# Changing a nanobody against a DUF995 protein

The target is a DUF995 domain-containing protein from Paracoccaceae, possibly just one domain of it. The binding site lies mostly on its strands, with a few loop residues alongside.

Target sequence: MRISFLAFLLTAATLAAAEETPVSTETFRAYAEGWTLYFEEDGEPFGAEAFRRDGTVTWKPEGGPCIDGVWGGDETGRICFLYPEAMACWRITRDGDGKIARMEDGSLEIRIVGRDRRPLVCGDEPAI

Starting nanobody: QVQLQESGGGSVQPGGSLTLSCAASGYSISNFLAGWFRQAPGKENEGVAAINDDGNGTTYADSVKGRFTISRDNAKDTVYLRMNSLKPEDTAIYYCASVAVTVTAADDGDYWGQGTQVTVSS

Computed backbone of the complex, before any changes:
């Protein structure tokens, strides 16, 4: 019984740590440019981000408005986004058949769960 | 140690033009994002313009779109903001920033220059 509990805990920890490989800036750029990427946090929709070939992006948080920005990365694989009210940097890893994005301060982990060629649908407020 | 120094501010009449410069030292911005922010008296900082690492991707606040142009010269570690058709509401201290400012430390002054004053009045 004790061996089974330890094996369970070790398997879960080793599985999470052992299968991830870093994704370079160049690899991520090739993956993302011209696509809309869809994100989940803990299996729940988190948002979508449209990546354009000129390095501009549009972020639509789940249930929220679209926000325009720019993105880029450095030679170490640090992937950063600049929006009017926020800056955020991430590291991307490949996890088997998916990709995980982790904010550098450790506060957030989200999963890239898919992509397509559809533009984001941004709701406009008619009162302005 | 990162140092960003803005220059090119001044006083101009409505409809005038200015070009701001942001020179980086102790830190290369050639592979990082850059942006301009401004703070009017009694207001919070607002994003004005941003540019991606290769200079081809730019975004602008709606209030400046069509009037301001952000650009960069990575060989000189310098970012520019060309401001045309200036209005009194553009009066602010303008700051340049790099992407090295994290979301959790967004108000950390270590990633901002001292700013340059732009005043638009008749």
């Amino acid at each position: 019984m004790r061996i089974s509990f330890l094996a369970f805990l070790l398997t879960a920890a080793t599985l999470a740590a052992a299968e991830e490989t870093p994704v370079s800036t160049e690899t991520f750029r090739a993956y993302a440019e011209g696509w809309t990427l869809y994100f989940e946090e803990d299996g729940e929709p988190f948002g979508a981000e449209a990546f354009r070939r000129d390095g501009t992006v549009t972020w639509k948080p789940e249930g929220g408005p679209c926000i325009d920005g720019v993105w880029g990365g450095d030679e170490t694989g640090r992937i950063c986004f600049l929006y009017p009210e926020a800056m955020a940097c991430w590291r991307i890893t490949r996890d088997g058949d998916g990709k995980i994005a982790r904010m550098e301060d450790g506060s957030l982990e989200i999963r890239i769960v898919g992509r397509d060629r559809r533009p984001l649908v941004c709701g406009d407020e008619p009162a302005i | 140690q990162v140092q960003l120094q803005e220059s090119g501010g001044g006083s101009v009449q409505p409809g005038g033009s200015l070009t701001l410069s942001c020179a980086a030292s102790g830190y290369s911005i050639s592979n990082f994002l850059a942006g301009w922010f401004r703070q009017a008296p009694g207001k919070e900082n607002e994003g004005v313009a941003a540019i991606n690492d290769d200079g081809n991707g730019t975004t602008y606040a709606d209030s400046v779109k069509g009037r301001f142009t952000i650009s960069r010269d990575n060989a000189k570690d310098t970012v520019y903001l060309r401001m045309n058709s200036l209005k009194p509401e553009d009066t602010a201290i303008y700051y340049c920033a790099s992407v090295a400012v994290t979301v959790t430390a967004a108000d950390d002054g270590d990633y901002w220059g001292q700013g340059t004053q732009v005043t638009v009045s008749s």

Nothing here has been made or tested, so all structures and binding effects are predictions. Numbering runs sequentially along each chain, without an antibody scheme. Each step is compared with the reference, the best design so far.

## Leu33Phe and Ala50Trp

What do phenylalanine in place of Leu33 and tryptophan in place of Ala50 do? They are predicted to diminish binding sharply, leaving no reliable pose. In the reference, Leu33 of CDR1 lies against target Val70, Trp71, Cys80, Phe81 and Leu82, while Ala50 of CDR2 also meets Leu82. Two aromatic rings may overcrowd this hydrophobic patch.

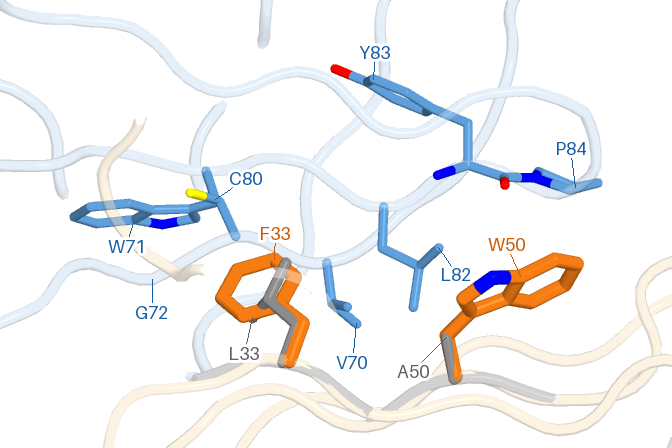
Leu33Phe and Ala50Trp overlaid on the earlier pose near target Val70 and Leu82, with old side chains gray, new ones orange and target residues blue. The close-ups each come from a single predicted structure, whose polar contacts are dashed; the description keeps to bonds found in a majority of the models.

## Gly57Val and Thr58Ser

How does CDR2 take valine in place of Gly57 and serine in place of Thr58? A large loss of binding is predicted, with no dependable placement. Gly57 makes a backbone-to-backbone hydrogen bond with target Asp54, whereas Thr58 only grazes target Thr56 and Val70. Branched valine may resist the backbone shape that bond needs.

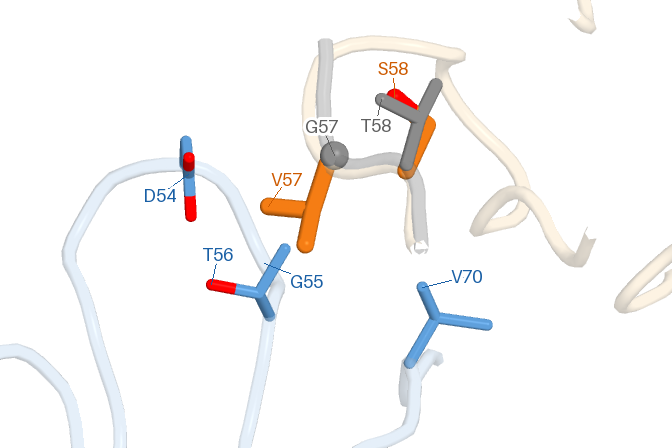
Gly57Val and Thr58Ser overlaid on the earlier pose near target Asp54 and Thr56.

## Leu33Arg and Asn52Leu

What about arginine in place of Leu33 and leucine in place of Asn52? The pair is predicted to diminish binding greatly, and the pose becomes uncertain. Arginine would bring charge into a hydrophobic patch. In CDR2, Asn52 touches target Val70 and hydrogen-bonds to the target's Asp54 backbone, which a leucine side chain cannot do.

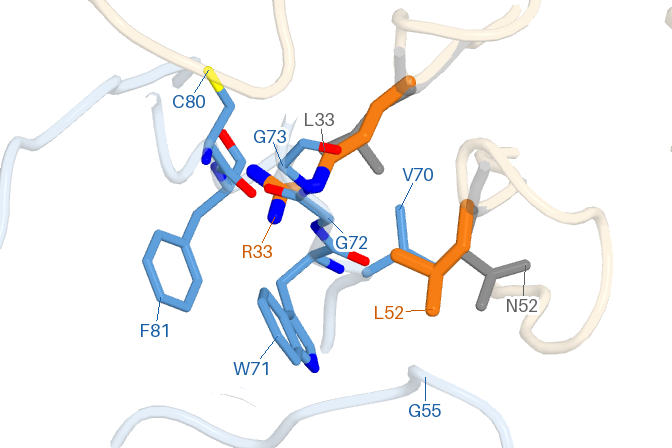
Leu33Arg and Asn52Leu overlaid on the earlier pose near target Gly55, Val70 and Trp71.

## Asn52Thr and Val101Ile

What follows from threonine in place of Asn52 and isoleucine in place of Val101? They are predicted to boost binding, and this design becomes the reference. Thr52 gives up the Asp54 hydrogen bond, so that bond appears dispensable, and rests on target Gly55 and Val70, perhaps fitting more compactly. Position 101 in CDR3 has no consistent contact before or after. Target Leu82 gains the nanobody's Val99 as a partner and loses Leu33. Neither change can be credited alone.

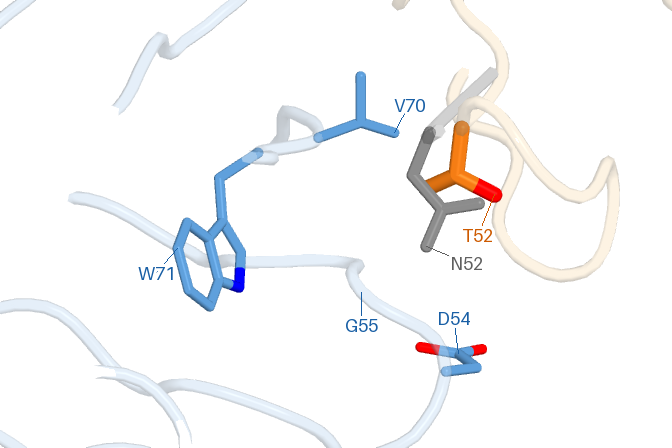
Asn52Thr beside target Asp54, Gly55 and Val70.

## Thr59Ser and Gly109Ser

Does serine in place of both Thr59 and Gly109 matter? Yes, it is predicted to diminish binding steeply, although Leu33 regains target Leu82. Thr59 of CDR2 covers target Gly69 and Val70, but serine, lacking the methyl group, keeps only Gly69. Position 109 in CDR3 makes no lasting contact either way, though losing glycine could strain the loop.

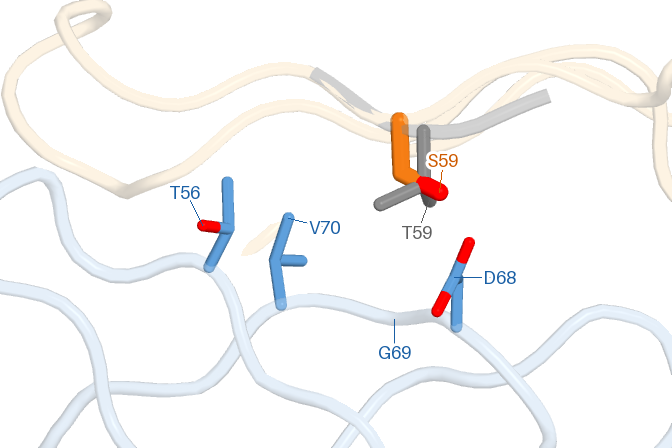
Thr59Ser beside target Gly69 and Val70.

## Leu33Tyr and Thr59Leu

How do tyrosine in place of Leu33 and leucine in place of Thr59 fare? Predicted binding falls heavily, and no trustworthy complex emerges. The old side chains flank target Val70, with Leu33 also on Trp71 and Cys80, and Thr59 on Gly69. Enlarging both may hold the nanobody off the strand.

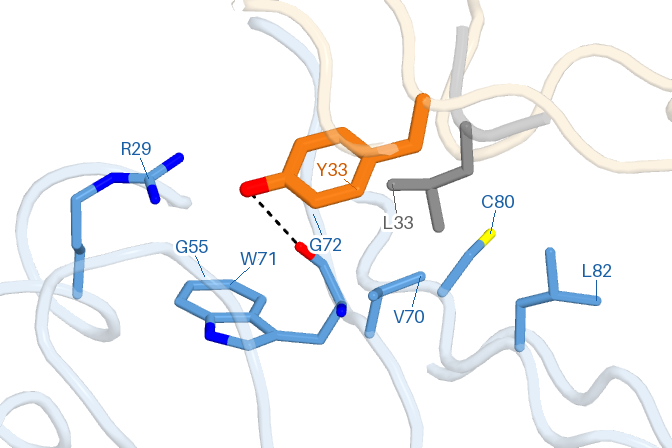
Leu33Tyr near target Val70, Trp71 and Cys80.

## Leu33Trp and Gly109Tyr

What happens with tryptophan in place of Leu33 and tyrosine in place of Gly109? These changes are predicted to diminish binding severely, without a settled pose. Tryptophan may be too broad for leucine's seat on target Val70, Trp71 and Cys80. Gly109 has no regular target partner, but its replacement could also contribute.

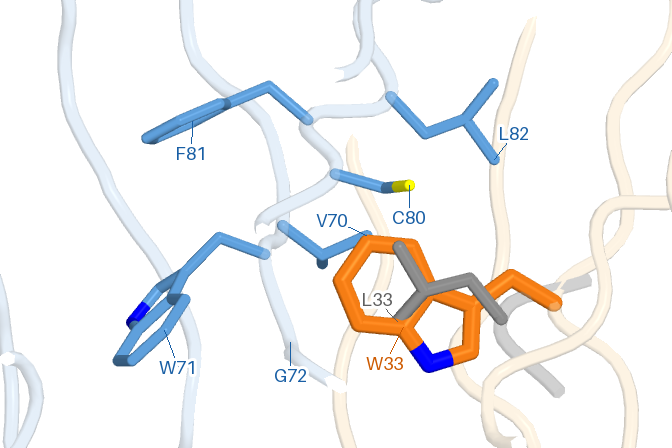
Leu33Trp near target Val70, Trp71 and Cys80.

## Ile51Phe and Gly109Ala

What comes of phenylalanine in place of Ile51 and alanine in place of Gly109? Binding is predicted to drop sharply, and the pose is unresolved. Ile51 of CDR2 merely brushes target Val70, and Gly109 holds no stable contact, so the contacts explain little. The changes may disturb the nanobody's own shape.

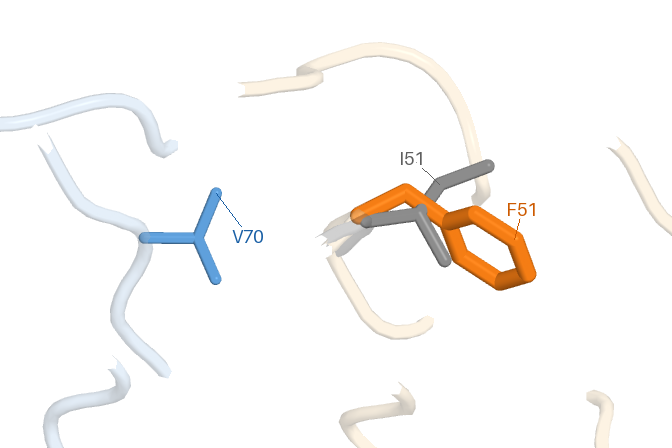
Ile51Phe near target Val70.

## Thr59Trp and Ile101Asn

What is the effect of tryptophan in place of Thr59 and asparagine in place of Ile101? They are predicted to diminish binding. Trp59 keeps target Gly69 and reaches Asp68, Tyr83 and Pro84, but leaves Val70. Asn101 picks up target Asp74, and Leu33 recovers Leu82. The wider reach may not make up for threonine's fit on Val70.

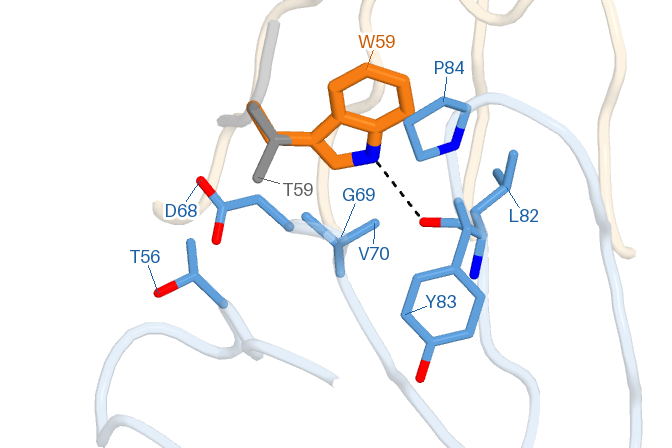
Thr59Trp among target Asp68, Gly69, Val70, Tyr83 and Pro84.

## Leu33Ile and Ala34Trp

How does CDR1 respond to isoleucine in place of Leu33 and tryptophan in place of Ala34? Predicted binding stays about level, and the reference stands. Ile33 keeps target Val70, Trp71 and Cys80 and adds Phe81, as suits a hydrophobic side chain of leucine's size. Position 34 only skims target Leu82 before and after, suggesting that its bulk points elsewhere.

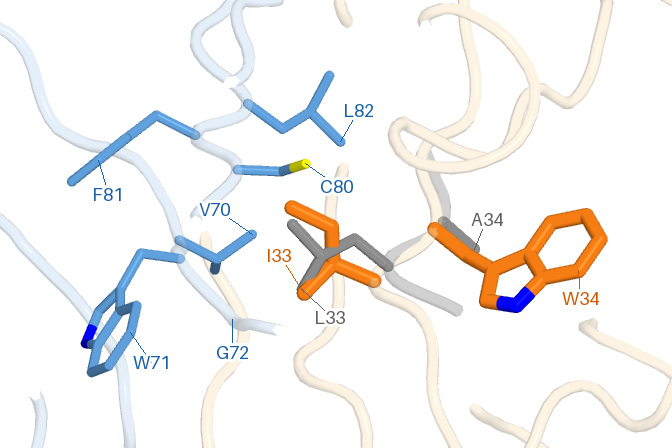
Leu33Ile and Ala34Trp near target Val70, Trp71, Phe81 and Leu82.

## Ile51Arg and Thr59Asp

What do arginine in place of Ile51 and aspartate in place of Thr59 bring? They are predicted to diminish binding greatly, even though Leu33 meets target Leu82 again. Asp59 keeps target Gly69 but trades Val70 for Asp68, where two negative charges probably repel. Arg51, like isoleucine, scarcely reaches Val70.

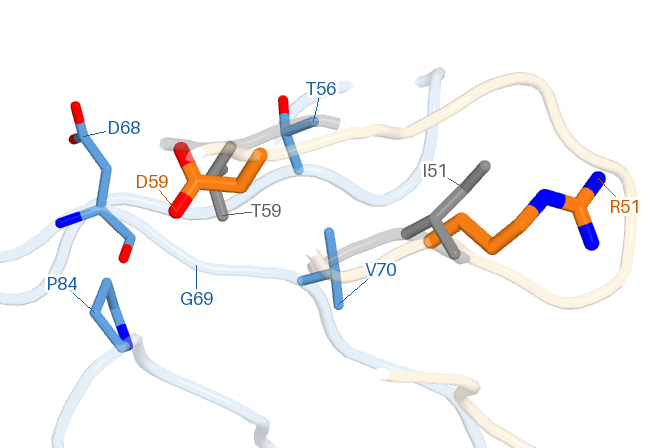
Thr59Asp and Ile51Arg near target Asp68, Gly69 and Val70.

## Thr52Ile and Thr58Lys

And isoleucine in place of Thr52, with lysine in place of Thr58? A major loss of binding is predicted, with no convincing pose. Thr52 sits on target Gly55 and Val70, where isoleucine, like leucine earlier, may be too bulky or nonpolar. Thr58 hardly touches the target, but lysine's share of the loss is unknown.

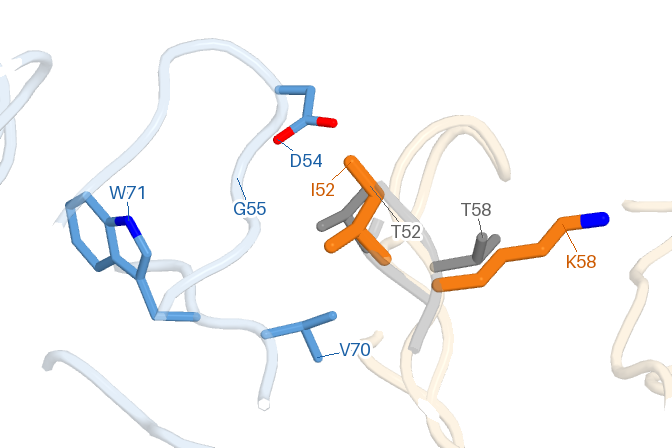
Thr52Ile and Thr58Lys near target Asp54, Gly55 and Val70.

## Ala34Gly and Gly35Ser

What results from glycine in place of Ala34 and serine in place of Gly35? Together they are predicted to diminish binding. Position 34 still only grazes target Leu82, while position 35 moves from grazing it to full contact. Leu33, Thr59 and Ile101 gain target Leu82, Thr56 and Gly72, respectively. However, framework residues Phe37 and Trp112 lose target Leu82 and Met87, so serine may be nudging the framework away.

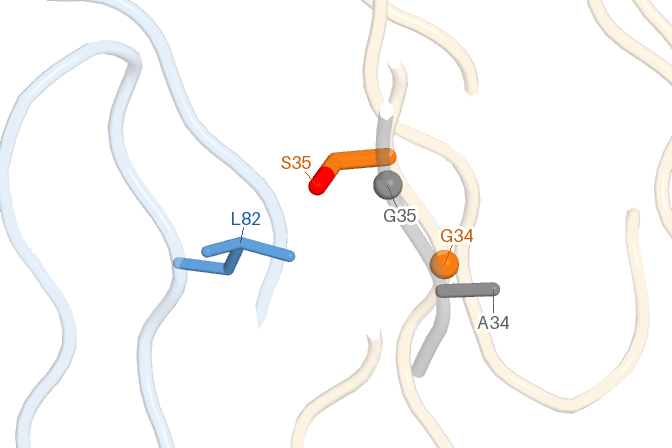
Gly35Ser and Ala34Gly beside target Leu82.

## Ala100Glu and Thr102Asn

How does CDR3 take glutamate in place of Ala100 and asparagine in place of Thr102? The pair is predicted to diminish binding strongly. Position 100 keeps its backbone hydrogen bond to target Arg78, with no salt bridge appearing. Asn102 meets target Asp74, where threonine had no steady partner. Leu33, Phe37 and Thr59 gain contacts, but Val99 leaves target Leu82, and framework Gly47 loses its backbone hydrogen bond with target Pro84. Those losses may outweigh the gains.

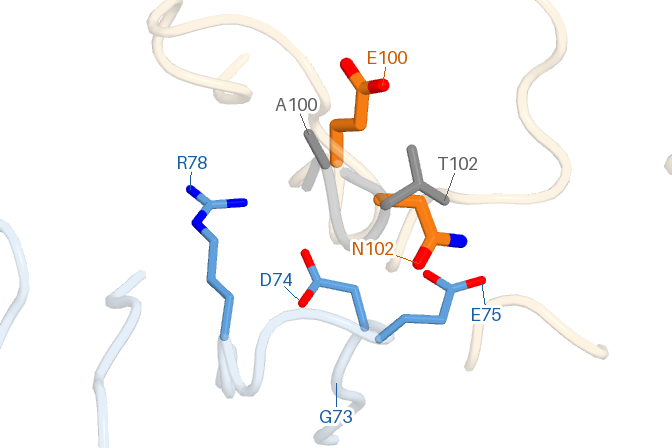
Ala100Glu and Thr102Asn near target Asp74 and Arg78.

## Thr102Ser and Asp110Lys

What about serine in place of Thr102 and lysine in place of Asp110? They are predicted to boost binding, making this design the reference. Neither old CDR3 residue holds a consistent contact. Ser102 just brushes target Asp74, Glu75 and Arg78, while Lys110 lies along target Met87 and hydrogen-bonds to its backbone. Leu33, Phe37 and Thr59 gain target Leu82, Pro84 and Thr56, respectively. Lysine's long carbon chain and donor tip plausibly suit Met87, though the two changes are not separated.

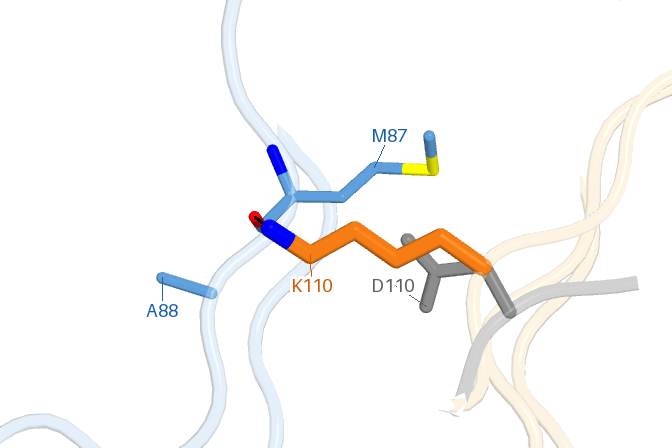
Asp110Lys beside target Met87 and Ala88.

## The best design

The best design carries Thr52, Ile101, Ser102 and Lys110. It is predicted to bind far better than the start, and its interface is modelled with confidence.

Its sequence: QVQLQESGGGSVQPGGSLTLSCAASGYSISNFLAGWFRQAPGKENEGVAAITDDGNGTTYADSVKGRFTISRDNAKDTVYLRMNSLKPEDTAIYYCASVAISVTAADDGKYWGQGTQVTVSS

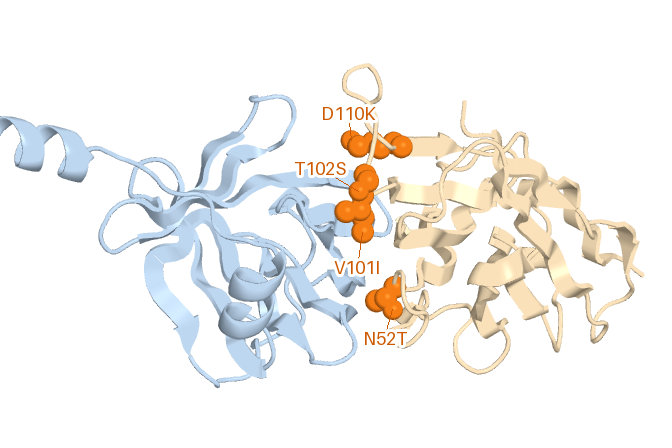
The whole complex, with the target pale blue, the nanobody pale orange and side chains that differ from the start as orange spheres.

## What this target wants

The predictions favor modest hydrophobic side chains over the target's Val70, Trp71, Cys80 and Leu82. Leucine or isoleucine suits nanobody position 33, supported by Phe37, Ala50 and Val99. Threonines at 52 and 59 cover the target's Gly55, Thr56 and Asp68 to Val70.

Backbone hydrogen bonds join nanobody Gly57 to target Asp54 and Gly47 to target Pro84, while the backbones of Ala100, Ile101 and Asp108 engage target Arg78. In this final model, Ile101 also lies across target Gly72 to Asp74 and Cys80, and Lys110 joins Val99 and Trp112 around target Met87.

The predictions disfavor aromatics or arginine at nanobody position 33, leucine or isoleucine at 52, and replacing Thr59, including with an acid beside target Asp68. They also favor keeping Ile51, Gly57, Thr58 and Gly109. Since every change comes paired with another, these cautions are inferences, and extra contacts alone do not ensure better predicted binding.